The target is a bacterial demethylmenaquinone methyltransferase.

Target sequence: MAVQYDEQKQYWEGIRERRAPTHPAVLAFARHKLDIMLKTLPQGSSRPKTMLEVGAGNGFFSHTFATAFDLTCLDFSQNMLDRNPLPADRKVQGDAEHLPFDDDSFDIVFCGNLLHHLEEPIIAVREMARVARSFVVLVEPNAMNPLMFAFGVGKPAERGTLKFTRRYVRKLGEQAGLKARRMVTQGAVLPNKTPSLLVSPVSRLEIPNPFGFYHIAIFETPGNAVVGGAE

Starting nanobody, numbered sequentially along the chain: EVQLVESGGGLVQTGGSLRLSCTASGSLSSFAVMGWYRQVPGTQYELVAGIFSIGLTKYEDSVKGRFTISRDNAKNTLYLQMNSLKPEDTGMYYCAGYSLLRLSTSWGQGTQVTVSS

Here is the predicted structure of the unmutated complex.
């Protein structure tokens, strides 16, 4: 009788419930980051059009970002990509530390909530800098937020969060040869945790705050940066 | 609303020490985390040291071993002991506290620290 082992296996595989990308908390979470990017990036003829999302998973950012950019998604897990709402020809299984793309092949390379899981995040950030024509955008949990700190202390999978101060994120970009265009710490919505009824009132707290949930970092590449050419 | 007031800044020579104080108009226990942030003109503020309500601390790498954050809940005061000061420690130092109940951050007005060569 193998039912007991199958039930235990199913229980462990379900231990990390993930919401659909259309959940109100997920939509708000992704929209807040998109708004910061759209406010910061060049407008008009210099507006970046193509984006690679590294570590896309089941599409918390992908669903929303596809409304604004010509989006391609990459993740090492095909199972997570299968749950991502983008068409199959927009999804690439791959390794963030060895991106299967040519230099300067995307206007923007975006990476959210991946780097704190990596032993050496700089390897992935250098690959992102290589592939990005104009911008690299990073979103990571803030080590100074009390809930993010508690996750980092209490959960081995989240332990890397404890390193991620604003300065740590800025230095990652600089070590990859990038220049910070905008660094913002803010966020009051947890995509997997905030109840739907609280999303609207909590979203009013989406203002710059050293204790906010996330760092949002927008970097420029050193090459033919759109900022220098657009003027 | 809890107000924060910093004191203890000043001019000090390289290698010297200062102790910053941050006195709250209410209980420090209302904050889930408190921290010292510093700003050099022309830059964004950066974390120097933080202390969580459970007692765990976090330090920026360049100040580890030289600076100590602590608090005295009976006096409603947060401290930053700054030893072995360097010219790069120069800046405006701000006390900040985050309330989970209010979902808000309180800031002090800052105290200047200047480290001469």
């Amino acid at each position: 009788m193998a039912v007991q082992y199958d039930e235990q296996k199913q229980y462990w595989e379900g231990i990390r419930e993930r919401r659909a990308p259309t959940h109100p908390a997920v939509l708000a979470f992704a929209r807040h980051k998109l708004d910061i990017m759209l406010k910061t990036l060049p407008q008009g003829s210099s507006r970046p059009k193509t984006m690679l999302e590294v570590g896309a998973g089941n599409g918390f950012f992908s669903h929303t970002f596809a409304t604004a950019f010509d989006l391609t998604c990459l993740d090492f897990s095909q199972n997570m990509l299968d749950r991502n709402p983008l068409p199959a020809d927009r999804k690439v299984q791959g390794d963030a530390e060895h991106l299967p793309f040519d230099d300067d092949s995307f206007d923007i390379v975006f990476c959210g909530n991946l780097l704190h899981h990596l032993e050496e995040p700089i390897i992935a950030v250098r690959e992102m800098a290589r592939v990005a024509r104009s911008f690299v955008v990073l979103v990571e949990p803030n080590a100074m937020n009390p809930l993010m700190f508690a996750f980092g202390v209490g959960k081995p999978a989240e332990r890397g969060t404890l390193k991620f101060t604003r300065r740590y994120v800025r230095k990652l970009g600089e070590q990859a040869g990038l220049k910070a265009r905008r660094m913002v710490t803010q966020g009051a919505v947890l995509p997997n945790k905030t109840p739907s009824l609280l999303v609207s009132p909590v979203s009013r707290l989406e203002i710059p705050n050293p204790f906010g949930f996330y760092h949002i970092a927008i970097f420029e590449t050193p090459g033919n940066a759109v900022v220098g050419g657009a003027e | 609303e809890v107000q924060l007031v910093e004191s203890g800044g000043g001019l000090v020579q390289t290698g010297g020490s200062l102790r910053l104080s941050c006195t709250a108009s209410g209980s420090l226990s209302s904050f889930a985390v408190m921290g010292w942030y510093r700003q050099v003109p022309g830059t964004q503020y950066e974390l120097v040291a933080g202390i969580f309500s459970i007692g765990l601390t976090k330090y920026e790498d360049s100040v580890k071993g030289r600076f100590t954050i602590s608090r005295d809940n009976a006096k409603n005061t947060l401290y930053l002991q700054m030893n072995s000061l360097k010219p790069e420690d120069t800046g405006m130092y701000y006390c900040a506290g985050y309330s989970l109940l209010r979902l808000s951050t309180s800031w002090g007005q800052g105290t200047q620290v200047t480290v001469s060569s």

All structures and binding outcomes described here are computer predictions, not measurements.

## Mutant 1: F52N, L56D, Y98F

Together, F52N and L56D in CDR2 and Y98F in CDR3 have a strongly negative predicted effect. In the starting nanobody, Phe52 rests against target Met144, Pro146 and Phe149, Leu56 against Phe149, and Tyr98 against Pro146 and Phe211. The mutant cannot be placed reliably, perhaps because two polar replacements face a nonpolar surface. The starting design remains the current lead.

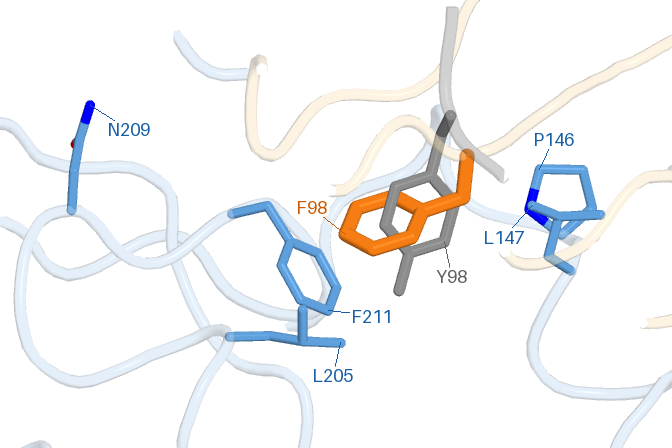
Y98F near target Pro146 and Phe211, with the old side chain gray, the new one orange and target residues blue. These views use one predicted model apiece and draw its polar contacts as dashes; the discussion ignores those that don't recur across predictions.

## Mutant 2: F52I, L100M, T105D

For F52I with the CDR3 changes L100M and T105D, the predicted effect is strongly negative. Binder Leu100 originally touches target Pro146, while Thr105 hydrogen-bonds to target Asn209 and lies against Pro210 and Phe211. No dependable complex emerges. Losing the Phe52 ring or putting a charge beside nonpolar residues could each be costly.

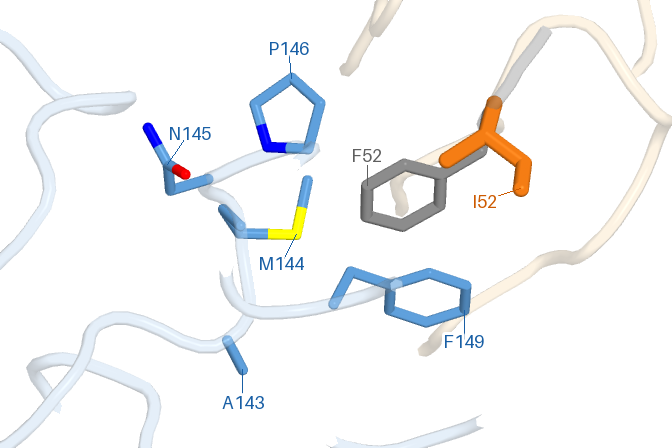
F52I overlaid on the earlier pose, near target Met144, Pro146 and Phe149.

## Mutant 3: G35L, Y98K, T105N

Combining G35L in CDR1 with Y98K and T105N gives a large negative predicted effect. Binder Gly35 only grazes target Phe211, which Tyr98 and Thr105 both contact. All three changes thus surround one target ring, but the mutant's placement is uncertain and none can be singled out.

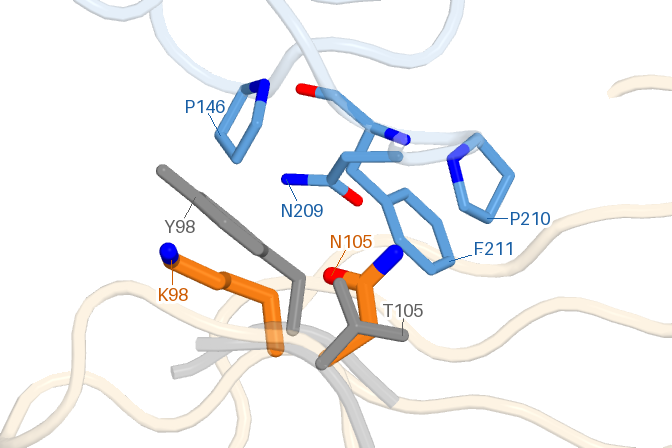
Y98K and T105N overlaid on the earlier pose, near target Pro146, Asn209 and Phe211.

## Mutant 4: K58S

The predicted effect of K58S, in CDR2, is negative. Binder Lys58 lies along target Ala143 and Met144 and hydrogen-bonds to the backbone of Leu162. Serine keeps only a faint contact with Met144, probably because it is too short to reach the rest.

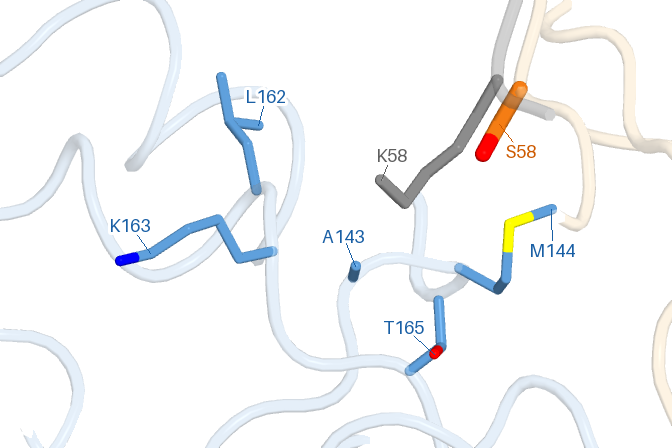
K58S near target Ala143, Met144 and Leu162.

## Mutant 5: K58I

At the same position, K58I has a positive predicted effect. Isoleucine gives up the hydrogen bond and the contact with target Met144, but keeps Ala143 and reaches Phe149. Binder Val33 also gains contact with target Met144, and binder Gln44 with Met183. Nonpolar bulk seems worth more here than lysine's charged tip. This mutant becomes the current lead.

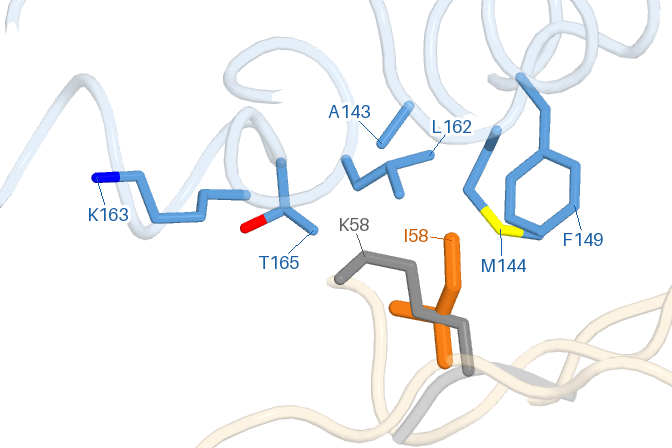
K58I near target Ala143, Met144 and Phe149.

## Mutant 6: A96Y

With A96Y in CDR3, the predicted effect is strongly negative. The methyl group of binder Ala96 already meets target Phe211, so a tyrosine ring probably has too little room. The mutant finds no convincing position on the target.

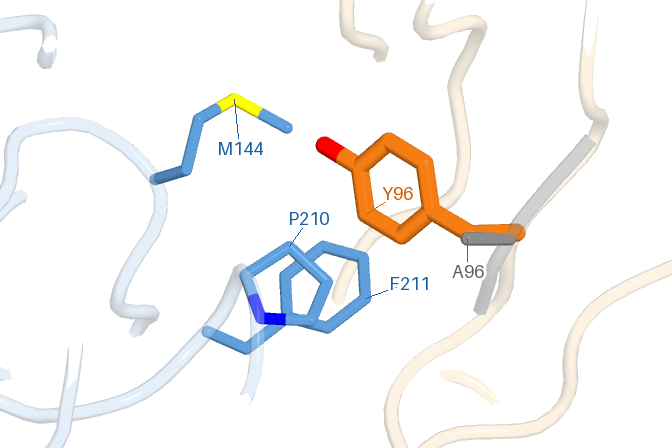
A96Y overlaid on the earlier pose, near target Pro210 and Phe211.

## Mutant 7: L100V

L100V is essentially neutral in the prediction. Valine touches target Pro146 as leucine does, suggesting that this contact does not need the longer side chain. Binder Glu60 gains packing and a hydrogen bond with target Thr165, without net benefit. The current lead keeps Leu100.

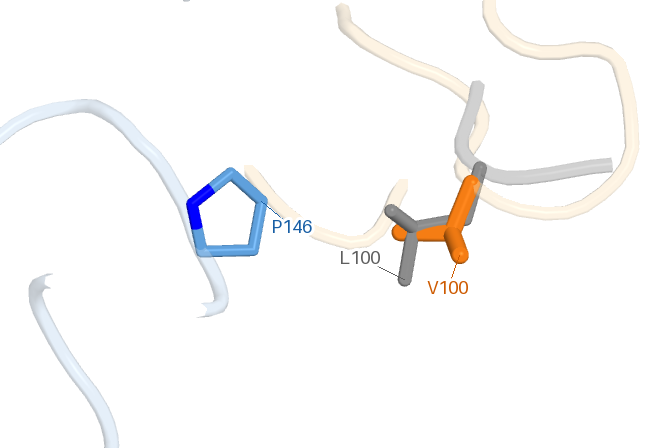
L100V beside target Pro146.

## Mutant 8: V33L

The CDR1 change V33L has a large negative predicted effect. Binder Val33 nestles among target Met144, Pro146 and Phe211, whereas leucine yields no trustworthy complex. Both are hydrophobic, so the likely problem is shape: leucine is longer and branches farther from the backbone.

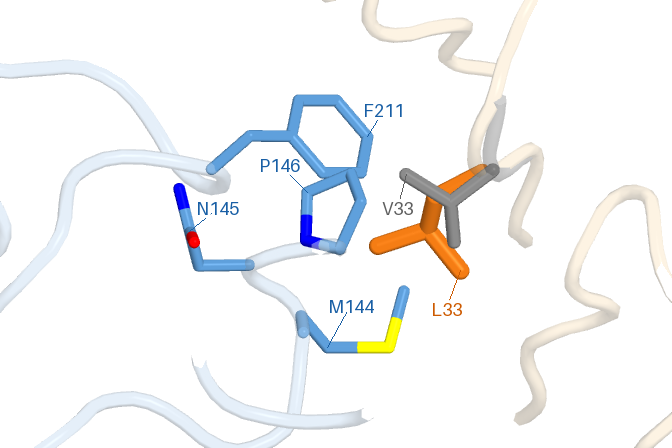
V33L overlaid on the earlier pose, among target Met144, Pro146 and Phe211.

## Mutant 9: I58A

For I58A, the predicted effect is strongly negative. Alanine loses isoleucine's contacts with target Ala143 and Phe149 and only brushes Met144. The extra contacts gained by binder Val33 and Gln44 disappear, and a hydrogen bond to target Arg166 now comes from Gln44 instead of the binder's Tyr45 backbone. Like serine, alanine appears too small for this site.

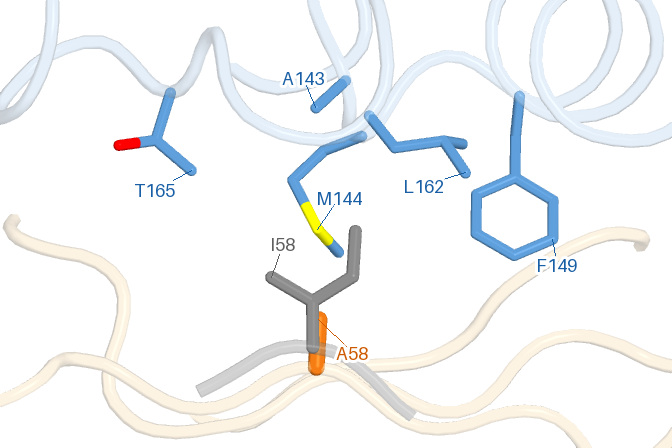
I58A near target Ala143, Met144 and Phe149.

## Mutant 10: L103N

A large negative predicted effect follows L103N in CDR3. Binder Leu103 leans on target Leu205, which asparagine hardly reaches. The side chains are roughly comparable in size, so the loss probably reflects replacing a hydrophobic partner with an amide that prefers water.

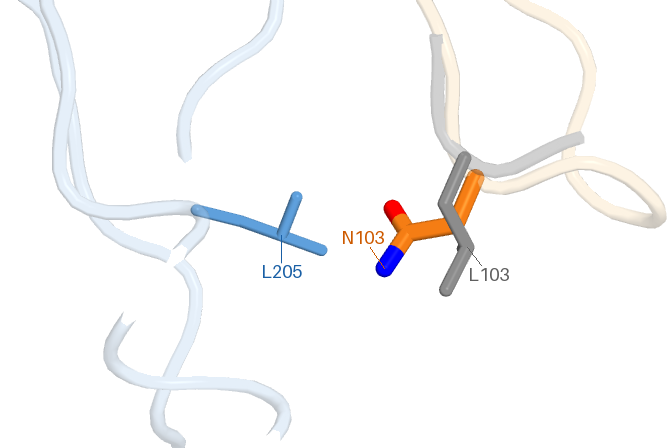
L103N beside target Leu205.

## Mutant 11: M34N, G97S, T105N

The joint predicted effect of M34N in CDR1 and G97S and T105N in CDR3 is strongly negative. In the current lead, Met34 and Gly97 only skim target Met144 and Phe211 respectively, while Thr105 hydrogen-bonds to Asn209. The mutant's contacts are too uncertain to identify a cause.

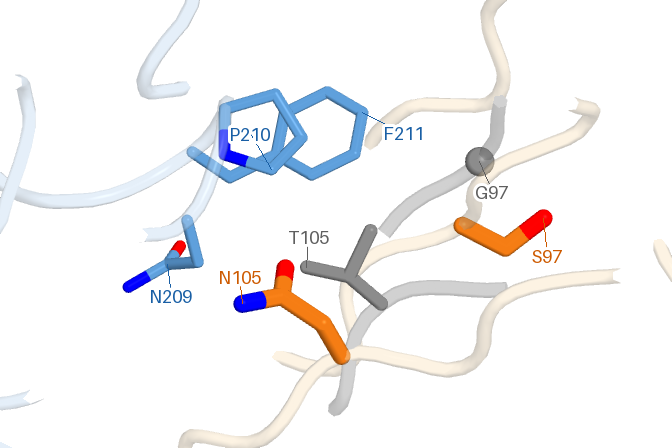
T105N and G97S near target Asn209, Pro210 and Phe211.

## Mutant 12: Y98F

On its own, Y98F leaves the prediction about unchanged. Phenylalanine preserves the contacts with target Pro146 and Phe211, so the hydroxyl seems dispensable. Binder Glu46 loses a salt bridge to target Arg166, and binder Leu100 its contact with Pro146, at no evident cost. Tyr98 stays in the current lead.

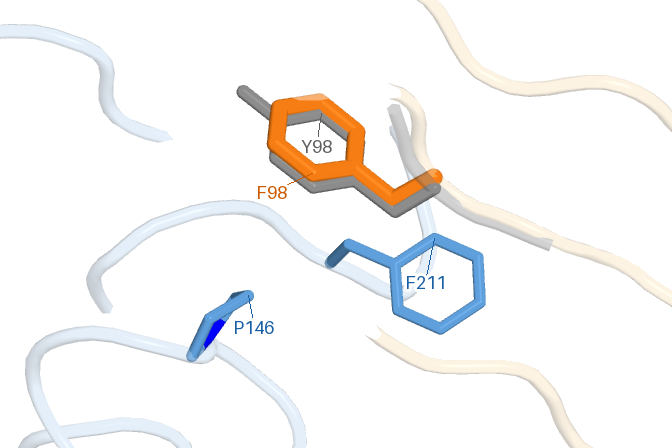
Y98F beside target Pro146 and Phe211.

## Mutant 13: L56D, I58L, A96P

Made together, L56D, I58L and A96P have a positive predicted effect. Binder Asp56 and Leu58 both retain contact with target Phe149, although position 58 lets go of Ala143. Binder Pro96 touches target Pro210 as well as Phe211, so its compact ring may fit where tyrosine's does not.

Elsewhere, binder Glu60 gains a hydrogen bond to target Thr165, while Val33 loses target Met144 and Glu46 its salt bridge to Arg166. No single change can take the credit, and all three enter the current lead.

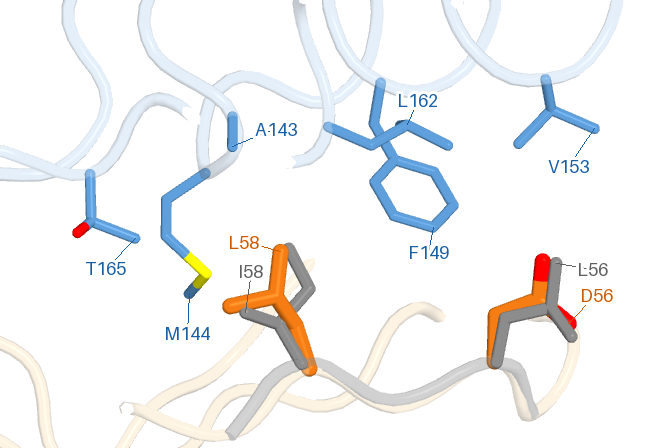
I58L and L56D near target Ala143, Phe149 and Val153.

## Mutant 14: F52T, D56M, Y98F

The predicted effect of F52T, D56M and Y98F is negative. Binder Thr52 keeps target Phe149 but loses Met144 and Pro146, while binder Met56 adds Val153 to its Phe149 contact. Binder Phe98 holds only target Phe211, and Thr105 loses its hydrogen bond to Asn209. Since Y98F alone is neutral in the earlier lead, the missing ring at 52 is a plausible but unproven cause.

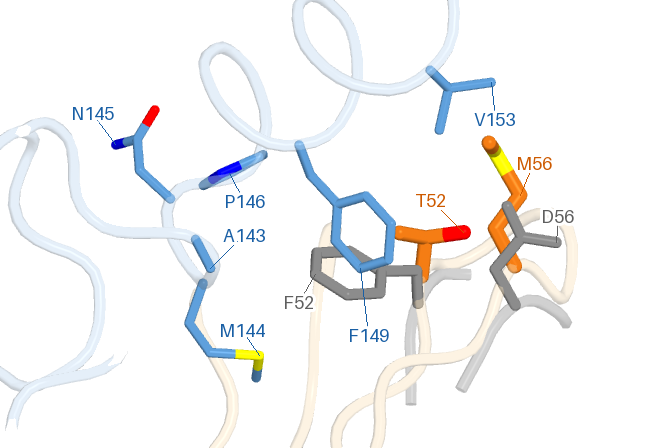
F52T and D56M near target Met144, Pro146, Phe149 and Val153.

## Mutant 15: G97N

G97N brings a strongly negative predicted effect. Binder Gly97 makes only glancing contact with target Phe211, and the mutant has no reliable placement, so contacts explain little. Glycine may be needed for its small size or backbone flexibility.

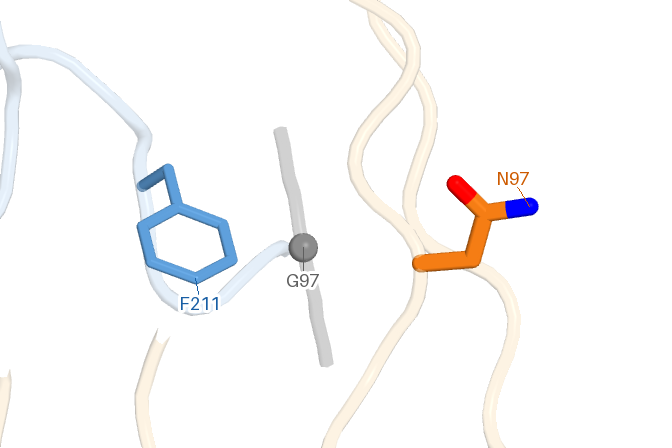
G97N overlaid on the earlier pose, beside target Phe211.

## Mutant 16: Y98N

With Y98N, the predicted effect is large and negative. The binder loses the ring that spans target Pro146 and Phe211, and no credible complex results. Since phenylalanine is tolerated here, the broad aromatic surface is probably what matters.

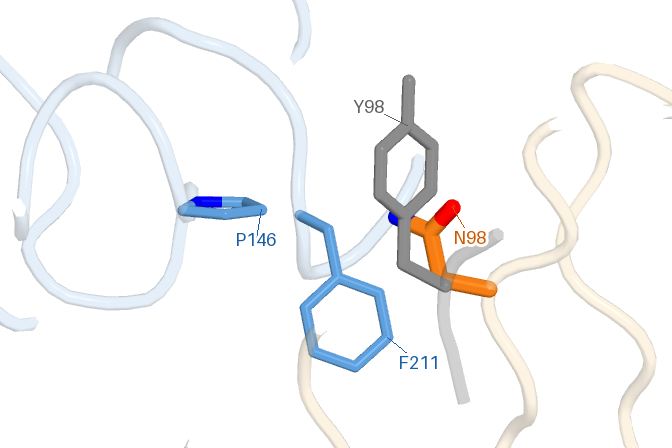
Y98N overlaid on the earlier pose, beside target Pro146 and Phe211.

## Mutant 17: V33F

The predicted effect of V33F is strongly negative. In the current lead, Val33 fits against target Pro146 and Phe211; with phenylalanine, the binder's position is unresolved. As with leucine, a larger side chain probably crowds the site.

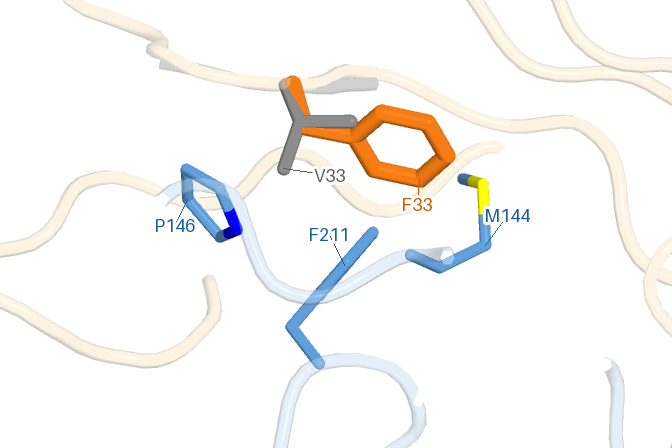
V33F overlaid on the earlier pose, among target Met144, Pro146 and Phe211.

## What the predictions favor

The best design overall is mutant 13, which differs from the start by L56D, K58L and A96P. Its interface is modelled with confidence, and its predicted binding is better than the starting nanobody's.

Final sequence: EVQLVESGGGLVQTGGSLRLSCTASGSLSSFAVMGWYRQVPGTQYELVAGIFSIGDTLYEDSVKGRFTISRDNAKNTLYLQMNSLKPEDTGMYYCPGYSLLRLSTSWGQGTQVTVSS

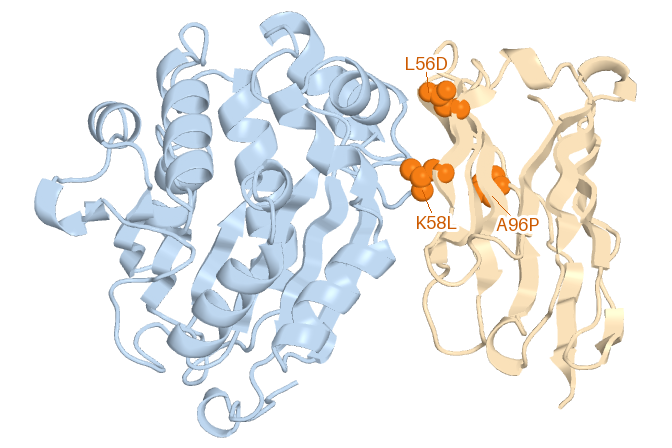
The whole final complex, with the target pale blue, the binder pale orange and side chains that differ from the start as orange spheres.

The predictions favor a closely fitted, largely nonpolar cover over target Met144, Pro146, Phe149, Pro210 and Phe211. On the binder, that means valine at 33, an aromatic ring at 98, isoleucine or leucine at 58, a compact alanine or proline at 96, and leucine at 103 facing target Leu205. Keeping binder Phe52 and Thr105 also looks favorable, though they change only in combinations. Position 100 accepts valine, and 56 accepts aspartate in at least one combination.

The binder's framework supplies further contacts, untested by any change: Tyr37 and Trp107 meet target Pro210, Leu47 meets Met144, and Gln44, Tyr45, Glu46 and Glu60 make polar links.

The predictions disfavor bulky replacements at binder positions 33 and 96, short side chains at 58, and asparagine at 97, 98 or 103.